Interviewer: What is the target, and where does the binder sit on it?

Designer: It is a probable nicotinate-nucleotide adenylyltransferase from Hyphomicrobiales. The site spans helices and nearby loops, with nonpolar side chains set among positively charged ones. Every structure and every effect on binding discussed here comes from computation, with no experiment behind it.

Interviewer: The target sequence is: MSRSPNHGTRIPPIEPGMTIGLYGGSFNPPHDGHRHVALTGLKRLELDKIWCLVTPGNPLKNNSSLPRLEERLEQTANMMDHPSISLTGLEQQLSSGYSAKTILWLTRKYPQNRFVWLMGADNLANFHHWRQWKRIFATLPIAIIDRPGYSLSPLSSKAAQTYQRWRLPEKEAKGLSANRGPCWVFLHGPRSHLSSTLLREKKRKGEGTGNSLDNVT

The starting design, a 67-residue minibinder, is: MDFSKMSLEEFLAYALEQGVEDLYFFANLAPANEDLAKVLEEDMTPEEKELFEAMREKFRKERLENQ

Folding the sequences together gives this model.
Amino acid sequence: MSRSPNHGTRIPPIEPGMTIGLYGGSFNPPHDGHRHVALTGLKRLELDKIWCLVTPGNPLKNNSSLPRLEERLEQTANMMDHPSISLTGLEQQLSSGYSAKTILWLTRKYPQNRFVWLMGADNLANFHHWRQWKRIFATLPIAIIDRPGYSLSPLSSKAAQTYQRWRLPEKEAKGLSANRGPCWVFLHGPRSHLSSTLLREKKRKGEGTGNSLDNVT
Amino acid sequence: MDFSKMSLEEFLAYALEQGVEDLYFFANLAPANEDLAKVLEEDMTPEEKELFEAMREKFRKERLENQ
């Protein structure tokens, strides 16, 4: 019995007025960092839904070892495991090949909805290599989500500098989805009550007892 | 090409014919935002920039007339 044709490439359920975070990536494999970005965006921006846009391939990367789109959709759905987070391979359906086209299509098709682009801070440093990245910044609000232990300075990136005059204070993150592009916010992670030494010590002990449930392969 | 007499409908049809319909969309986003236009135009050909600026001007005029 073949799988249902309505899985994976369909547009997730959408209602007028919904606010939706768009989180693009290959998700190969999906991991806790992806879940952190999605959940932080959902909560801190007060969004109704997150759509993980699982790409068919990344033209800037070698795709020869990339699992099938359907497999990555299933793995990512299992990792996210959240009623407000949906997975879609919409970029394959549109034959778009890059996020700027997909974003433009969505904003034209659903003018009664608000979209926010989500990315981890690790992606901001190289964002200026994405095809038509300036147009992404122009089209919709962007939220950059920091991750603990990330040592690079994402705010010194070319993308951050080019669009620095459109950066909003972090305290305005709740209202980000009501804005039109360009505007963006950087969301710092919560301060840890544990020191880096204690966290490294805890990871050494925890790694010896088994796999984390969050590291499903 | 003389864009000064084109309607918005004619601009869209022309942009579609030329395969640059995204420029019509971007011209409509914030037609009065000069700083944004400069950033977007850095990657445009001279022909694209001319079309984009003409469309921005038309959208600005339409918005002023409609309040």
């Amino acid at each position: 019995m073949s799988r249902s044709p309505n899985h994976g490439t369909r547009i997730p359920p959408i209602e007028p007025g919904m606010t939706i975070g768009l989180y693009g990536g290959s998700f190969n494999p999906p991991h806790d960092g992806h879940r952190h970005v999605a959940l932080t965006g959902l909560k801190r921006l007060e969004l109704d839904k997150i759509w993980c846009l699982v790409t068919p391939g990344n033209p800037l990367k070698n795709n020869s070892s990339l699992p099938r789109l359907e497999e990555r959709l299933e793995q990512t759905a299992n990792m996210m495991d959240h009623p407000s987070i949906s997975l879609t391979g919409l970029e394959q359906q549109l034959s778009s090949g890059y996020s700027a086209k997909t974003i433009l299509w969505l904003t034209r098709k659903y003018p009664q909805n608000r979209f926010v682009w989500l990315m981890g801070a690790d992606n901001l440093a190289n964002f200026h290599h994405w095809r038509q990245w300036k147009r992404i910044f122009a089209t919709l609000p962007i939220a950059i989500i920091d991750r603990p232990g990330y040592s690079l300075s994402p705010l010194s990136s070319k993308a951050a500098q080019t669009y620095q005059r459109w950066r909003l204070p972090e305290k305005e993150a709740k209202g980000l989805s009501a804005n039109r592009g360009p505007c963006w916010v950087f969301l710092h992670g919560p301060r840890s009550h544990l020191s880096s030494t204690l966290l490294r010590e805890k990871k050494r002990k925890g790694e010896g007892t088994g796999n984390s449930l969050d590291n499903v392969t | 090409m003389d864009f000064s007499k084109m309607s918005l409908e004619e601009f869209l049809a022309y942009a579609l014919e030329q395969g640059v319909e995204d420029l019509y969309f971007f011209a409509n986003l914030a037609p009065a935002n000069e700083d944004l236009a400069k950033v977007l135009e850095e990657d445009m050909t001279p022909e694209e920039k001319e079309l984009f600026e003409a469309m921005r001007e038309k959208f600005r005029k339409e918005r002023l007339e409609n309040q």

How do they meet?

Designer: Through the binder's second and third helices. On the second, D22, F25 and F26 cover target L104, R108 and R135. On the third, L36, V39 and L40 lie across a target patch that includes K134, A138, Y163 and W166. Binder D35 forms a salt bridge with target R165, while binder E42 and D43 pair with target K134.

Interviewer: Quick check on L12E: gain, loss, or wash?

Designer: A predicted gain. The leucine, on the binder's first helix, has no consistent contact with the target, whereas glutamate just reaches target R108. Attraction between opposite charges probably helps, even at the rim of the interface. L12E is carried forward.

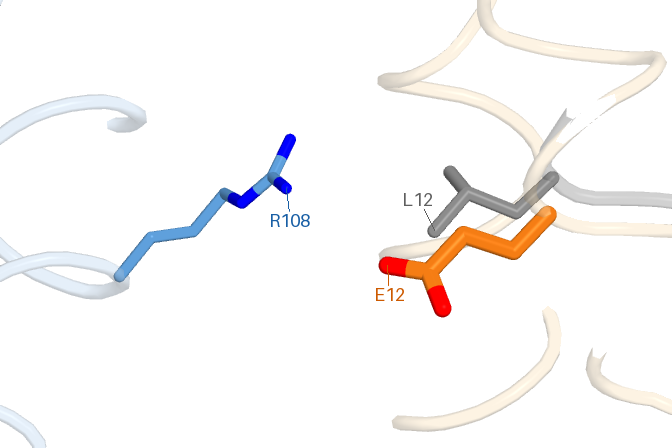
L12E beside target R108, with the old side chain in gray, the new one in orange and the target's residues in blue. In every panel, a dashed line is a polar contact in that particular model; the discussion ignores those that don't recur across predictions.

Interviewer: Would the L23D candidate bind less well than the best design so far?

Designer: Yes, it is predicted to bind far less well. L23, on the binder's second helix, only grazes target R135, and with aspartate the binder has no reliable placement. So light a contact doesn't explain so large a loss, but a nearby arginine is evidently no guarantee that an acid will help. Leucine stays.

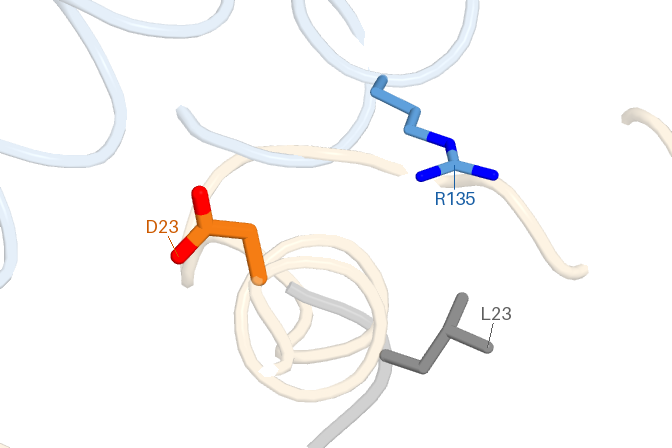
L23D near target R135, with the candidate laid onto the earlier design's pose.

Interviewer: Can you tell me whether D35W damages the interface?

Designer: Yes, modelled binding suffers badly. The aspartate, on the binder's third helix, rests against target R165 and W166 and pairs its charge with that arginine. With tryptophan, the docking becomes uncertain. A bulky neutral ring cannot replace the salt bridge and may also be hard to accommodate, so aspartate is retained.

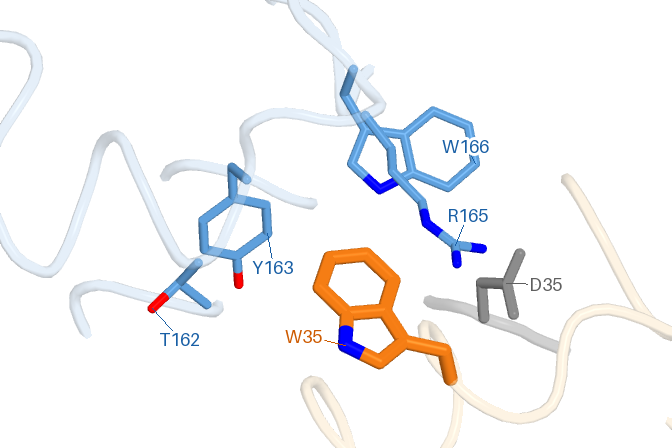
D35W with target T162, Y163, R165 and W166.

Interviewer: Describe the predicted binding consequence of F25L.

Designer: Decline. It is a large one. In the best design so far, this second-helix phenylalanine lies against target L104, R108 and T139. Leucine is also hydrophobic, yet gives no convincing complex. I infer that the reach and flat face of the ring matter, beyond its being nonpolar. The mutation is dropped.

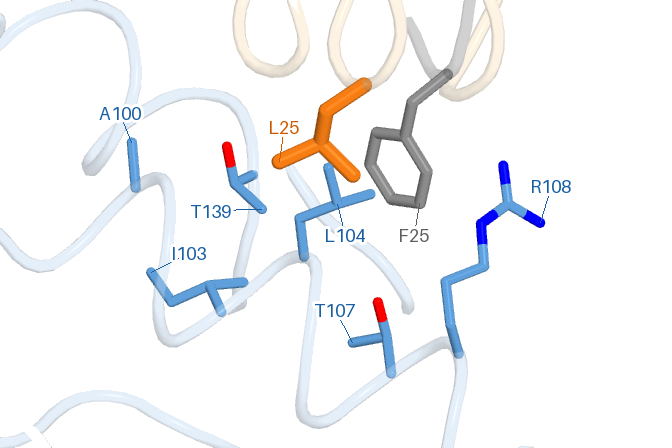
F25L among target A100, I103, L104, T107, R108 and T139.

Interviewer: Is D22L a gain, a loss, or a wash?

Designer: A heavy computed loss. Binder D22 makes a salt bridge from the second helix to target R135. Leucine has a similar branched shape but no charge, and the candidate finds no dependable position on the target. The charge pair probably helps locate this helix, and the aspartate remains.

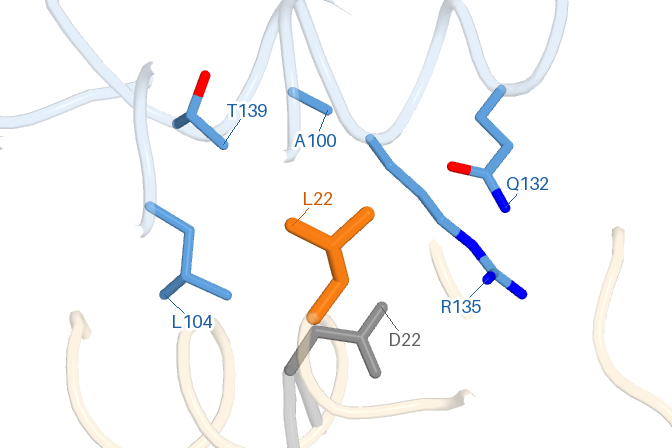
D22L with target A100, L104, Q132, R135 and T139.

Interviewer: Would L29Q weaken binding relative to the best design so far?

Designer: No, it is expected to bind far better. The leucine, on the binder's second helix, leans on target R180. Glutamine keeps that contact and adds hydrogen bonds to the backbone of target A138 and G181. Its amide can satisfy polar groups that leucine could only cover, and because such bonds are directional, they plausibly hold the helix in place. L29Q joins L12E.

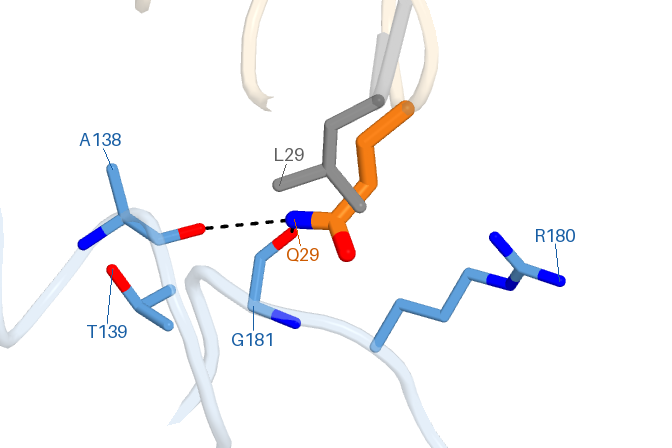
L29Q with target A138, T139, R180 and G181.

Interviewer: Can you say whether F25N harms the interface?

Designer: Yes, predicted binding falls sharply. The ring's contacts with target L104, R108 and T139 disappear, and asparagine makes no lasting ones. Elsewhere, binder E21 pairs with target R108, and binder L23 and E48 engage target R135. But binder E12 loses its salt bridge to target R108, binder D22 its packing against target R135, and binder Q29 its hydrogen bond to target A138. The ring seems to seat its neighbours too, and it is kept.

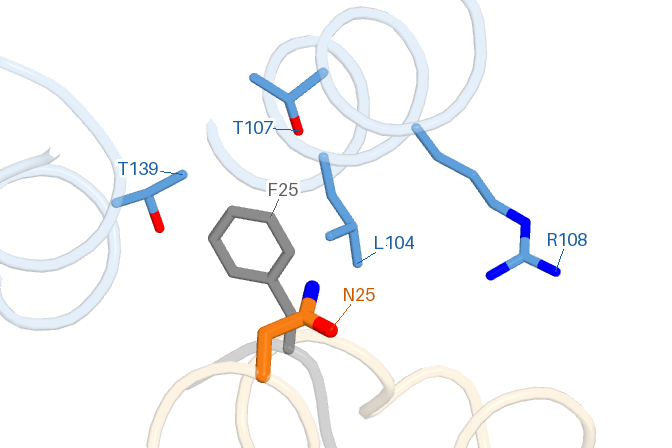
F25N with target L104, T107, R108 and T139.

Interviewer: What does L36F do to modelled binding?

Designer: Decline, and a steep one. From the binder's third helix, L36 nestles among target A138, W166 and P182. Phenylalanine leaves the bound arrangement in doubt, perhaps because a space that suits leucine cannot take a larger, rigid ring. Leucine keeps its place.

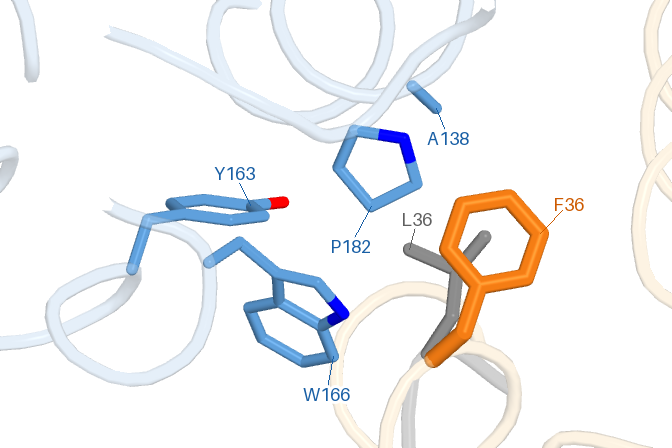
L36F among target A138, Y163, W166 and P182.

Interviewer: Quick check on D22Q: gain, loss, or wash?

Designer: A large predicted loss, although the new contacts look attractive. Glutamine still lies against target R135, also touches target L104, and hydrogen-bonds to target Q132 and R135. However, the salt bridge is gone, and binder L36 loses contact with target A138. Taken with D22L, this suggests that the negative charge matters and that neutral hydrogen bonds don't replace it. Aspartate stays.

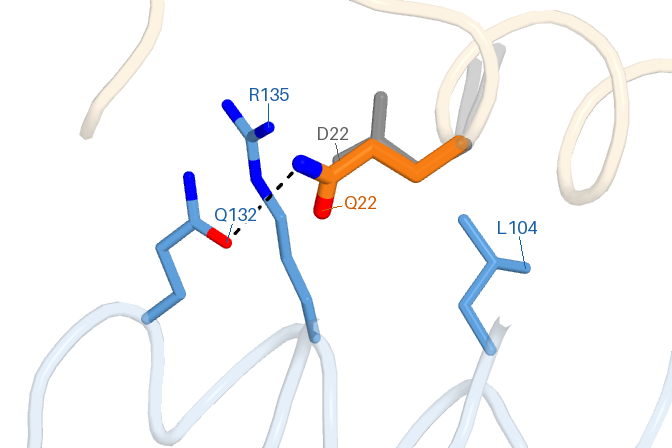
D22Q with target L104, Q132 and R135.

Interviewer: Would the V39W candidate bind less well than the best design so far?

Designer: Yes, much less well, by prediction. The valine, on the binder's third helix, fits against target K134, T162 and Y163. With tryptophan, no trustworthy complex emerges. The spot seems to suit a compact side chain, and so large a ring could keep the helix from settling. Valine is retained.

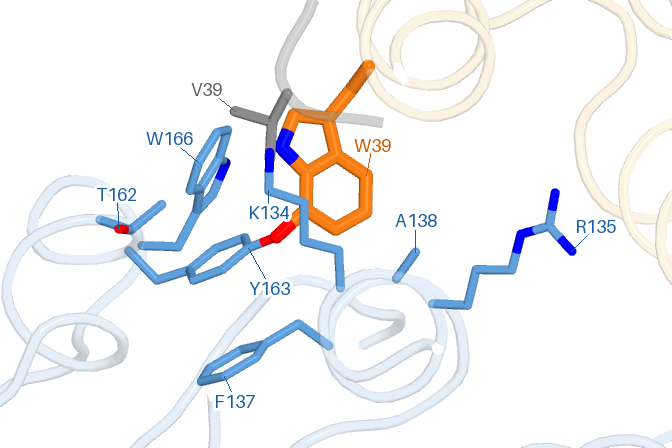
V39W with target K134, R135, F137, A138, T162, Y163 and W166.

Interviewer: Does E48R damage the interface?

Designer: Yes, binding is expected to suffer greatly. E48, on the binder's fourth helix, only brushes target R135, and arginine makes no persistent contact. Binder V39 gains a backbone hydrogen bond to target K134, but the salt bridges from binder E12 and D22 to target R108 and R135 are lost, as is binder F26's contact with target T139. Reversing a charge near this positive surface may shift the whole binder through repulsion. Glutamate remains.

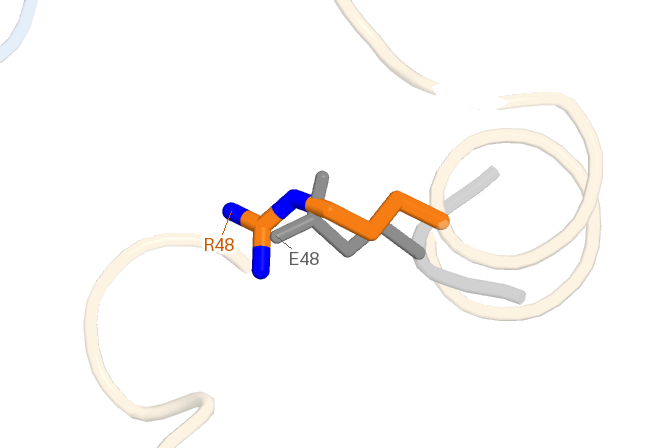
E48R with the old binder laid onto the new pose and no target residue close enough to be drawn.

Interviewer: Give me a verdict on the computed effect of V39E on binding.

Designer: Decline. The drop is large, and the binder can no longer be placed with confidence. Glutamate might look like a partner for target K134, but valine also touches target T162 and Y163, and binder E42 and D43 are already near that lysine. Trading a compact nonpolar group for a partly buried charge probably costs more than it returns. The mutation is set aside.

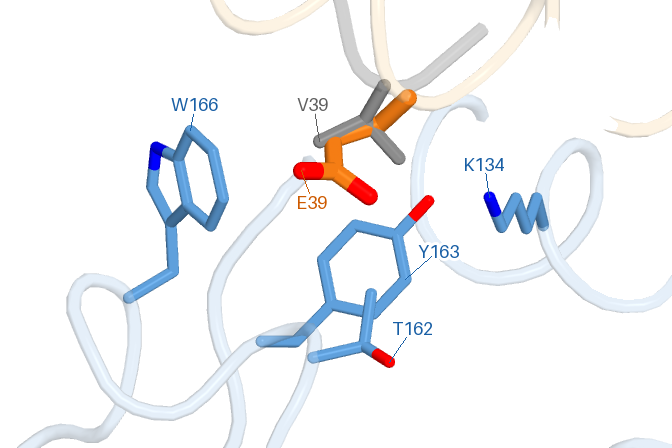
V39E with target K134, T162, Y163 and W166.

Interviewer: And V39P: gain, loss, or wash?

Designer: A large modelled loss, with no well-defined complex in place of valine's fit against target K134, T162 and Y163. Proline is compact, but it lacks the backbone NH that a helix uses for hydrogen bonding. Together with tryptophan and glutamate, it suggests that this position needs a small nonpolar side chain on an undistorted helix. Valine stays.

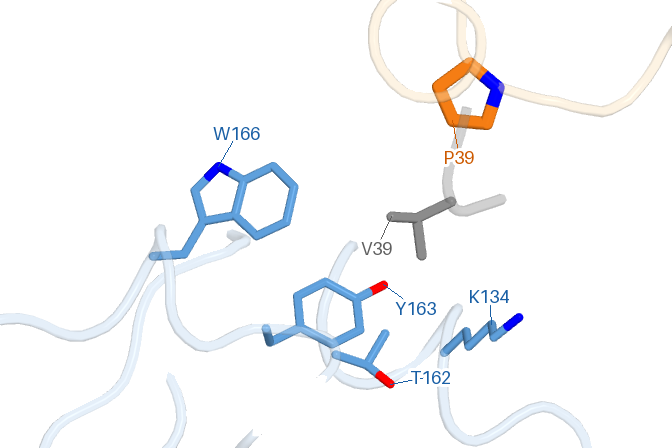
V39P laid onto the earlier design's pose, with target K134, T162, Y163 and W166.

Interviewer: Would F26I bind less well than the best design so far?

Designer: No, it is predicted to bind better. The phenylalanine, on the binder's second helix, touches target R135, A138 and T139, and isoleucine keeps R135 and A138. Binder Q29 gains a hydrogen bond to the backbone of target T139, binder L23 settles against target R135, and binder E21 moves from target R108 to L104. The smaller side chain may let the helix seat more snugly. F26I is carried forward with L12E + L29Q.

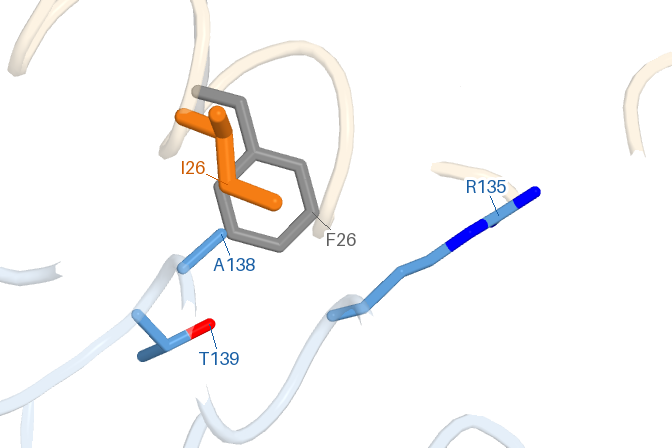
F26I with target R135, A138 and T139.

Interviewer: Can you tell me whether F25H damages the interface?

Designer: Yes, computed binding is far weaker. Phenylalanine now rests on target L104, T107 and T139, while histidine holds no stable contact. Binder L16 and D22 engage target R108, which loses its salt bridge with binder E12. Binder E21 and D22 also lose their packing against target L104 and R135, respectively. Histidine is aromatic but smaller and more polar, so with leucine and asparagine it points to a need for a large nonpolar ring. Phenylalanine is kept.

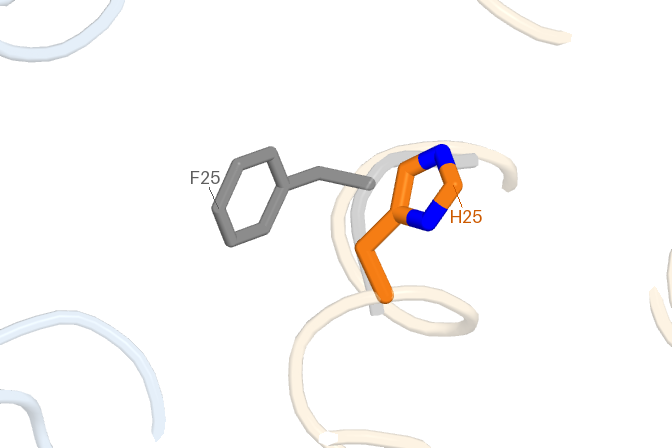
F25H with the old binder laid onto the new pose and no target residue near enough to be drawn.

Interviewer: Which design is best overall?

Designer: L12E + F26I + L29Q, which has a confidently modelled interface and is predicted to bind far better than the start. Its sequence is: MDFSKMSLEEFEAYALEQGVEDLYFIANQAPANEDLAKVLEEDMTPEEKELFEAMREKFRKERLENQ

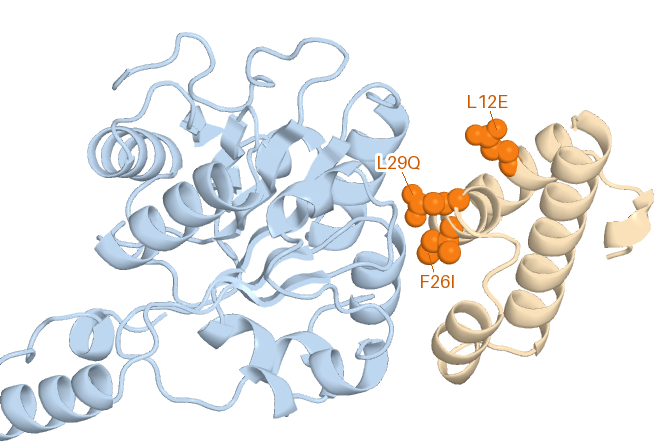
The whole final complex, with the target pale blue, the binder pale orange and the side chains that differ from the start as orange spheres.

Interviewer: What does this target want from a binder?

Designer: The predictions favor a closely fitted nonpolar centre. On the binder's second helix, that means phenylalanine at 25 against target L104 and T139, isoleucine over phenylalanine at 26, and leucine at 23. On its third helix, it means leucine at 36 and valine at 39, near target Y163 and W166. Beside that centre, they favor glutamine at binder position 29, where an amide can hydrogen-bond to the target's backbone.

They also favor well-placed acids: binder E12 for target R108, binder D22 and E48 for target R135, and binder D35 for target R165. Binder L40, E42 and D43 contact target K134 too, though no candidate tests them.

The changes to avoid in the binder, by these predictions, are removing the charge at 22 or 35, reversing it at 48, putting an acid at 23 or 39, adding bulky rings at 36 or 39, placing proline at 39, and giving up the phenylalanine at 25 for something smaller or more polar.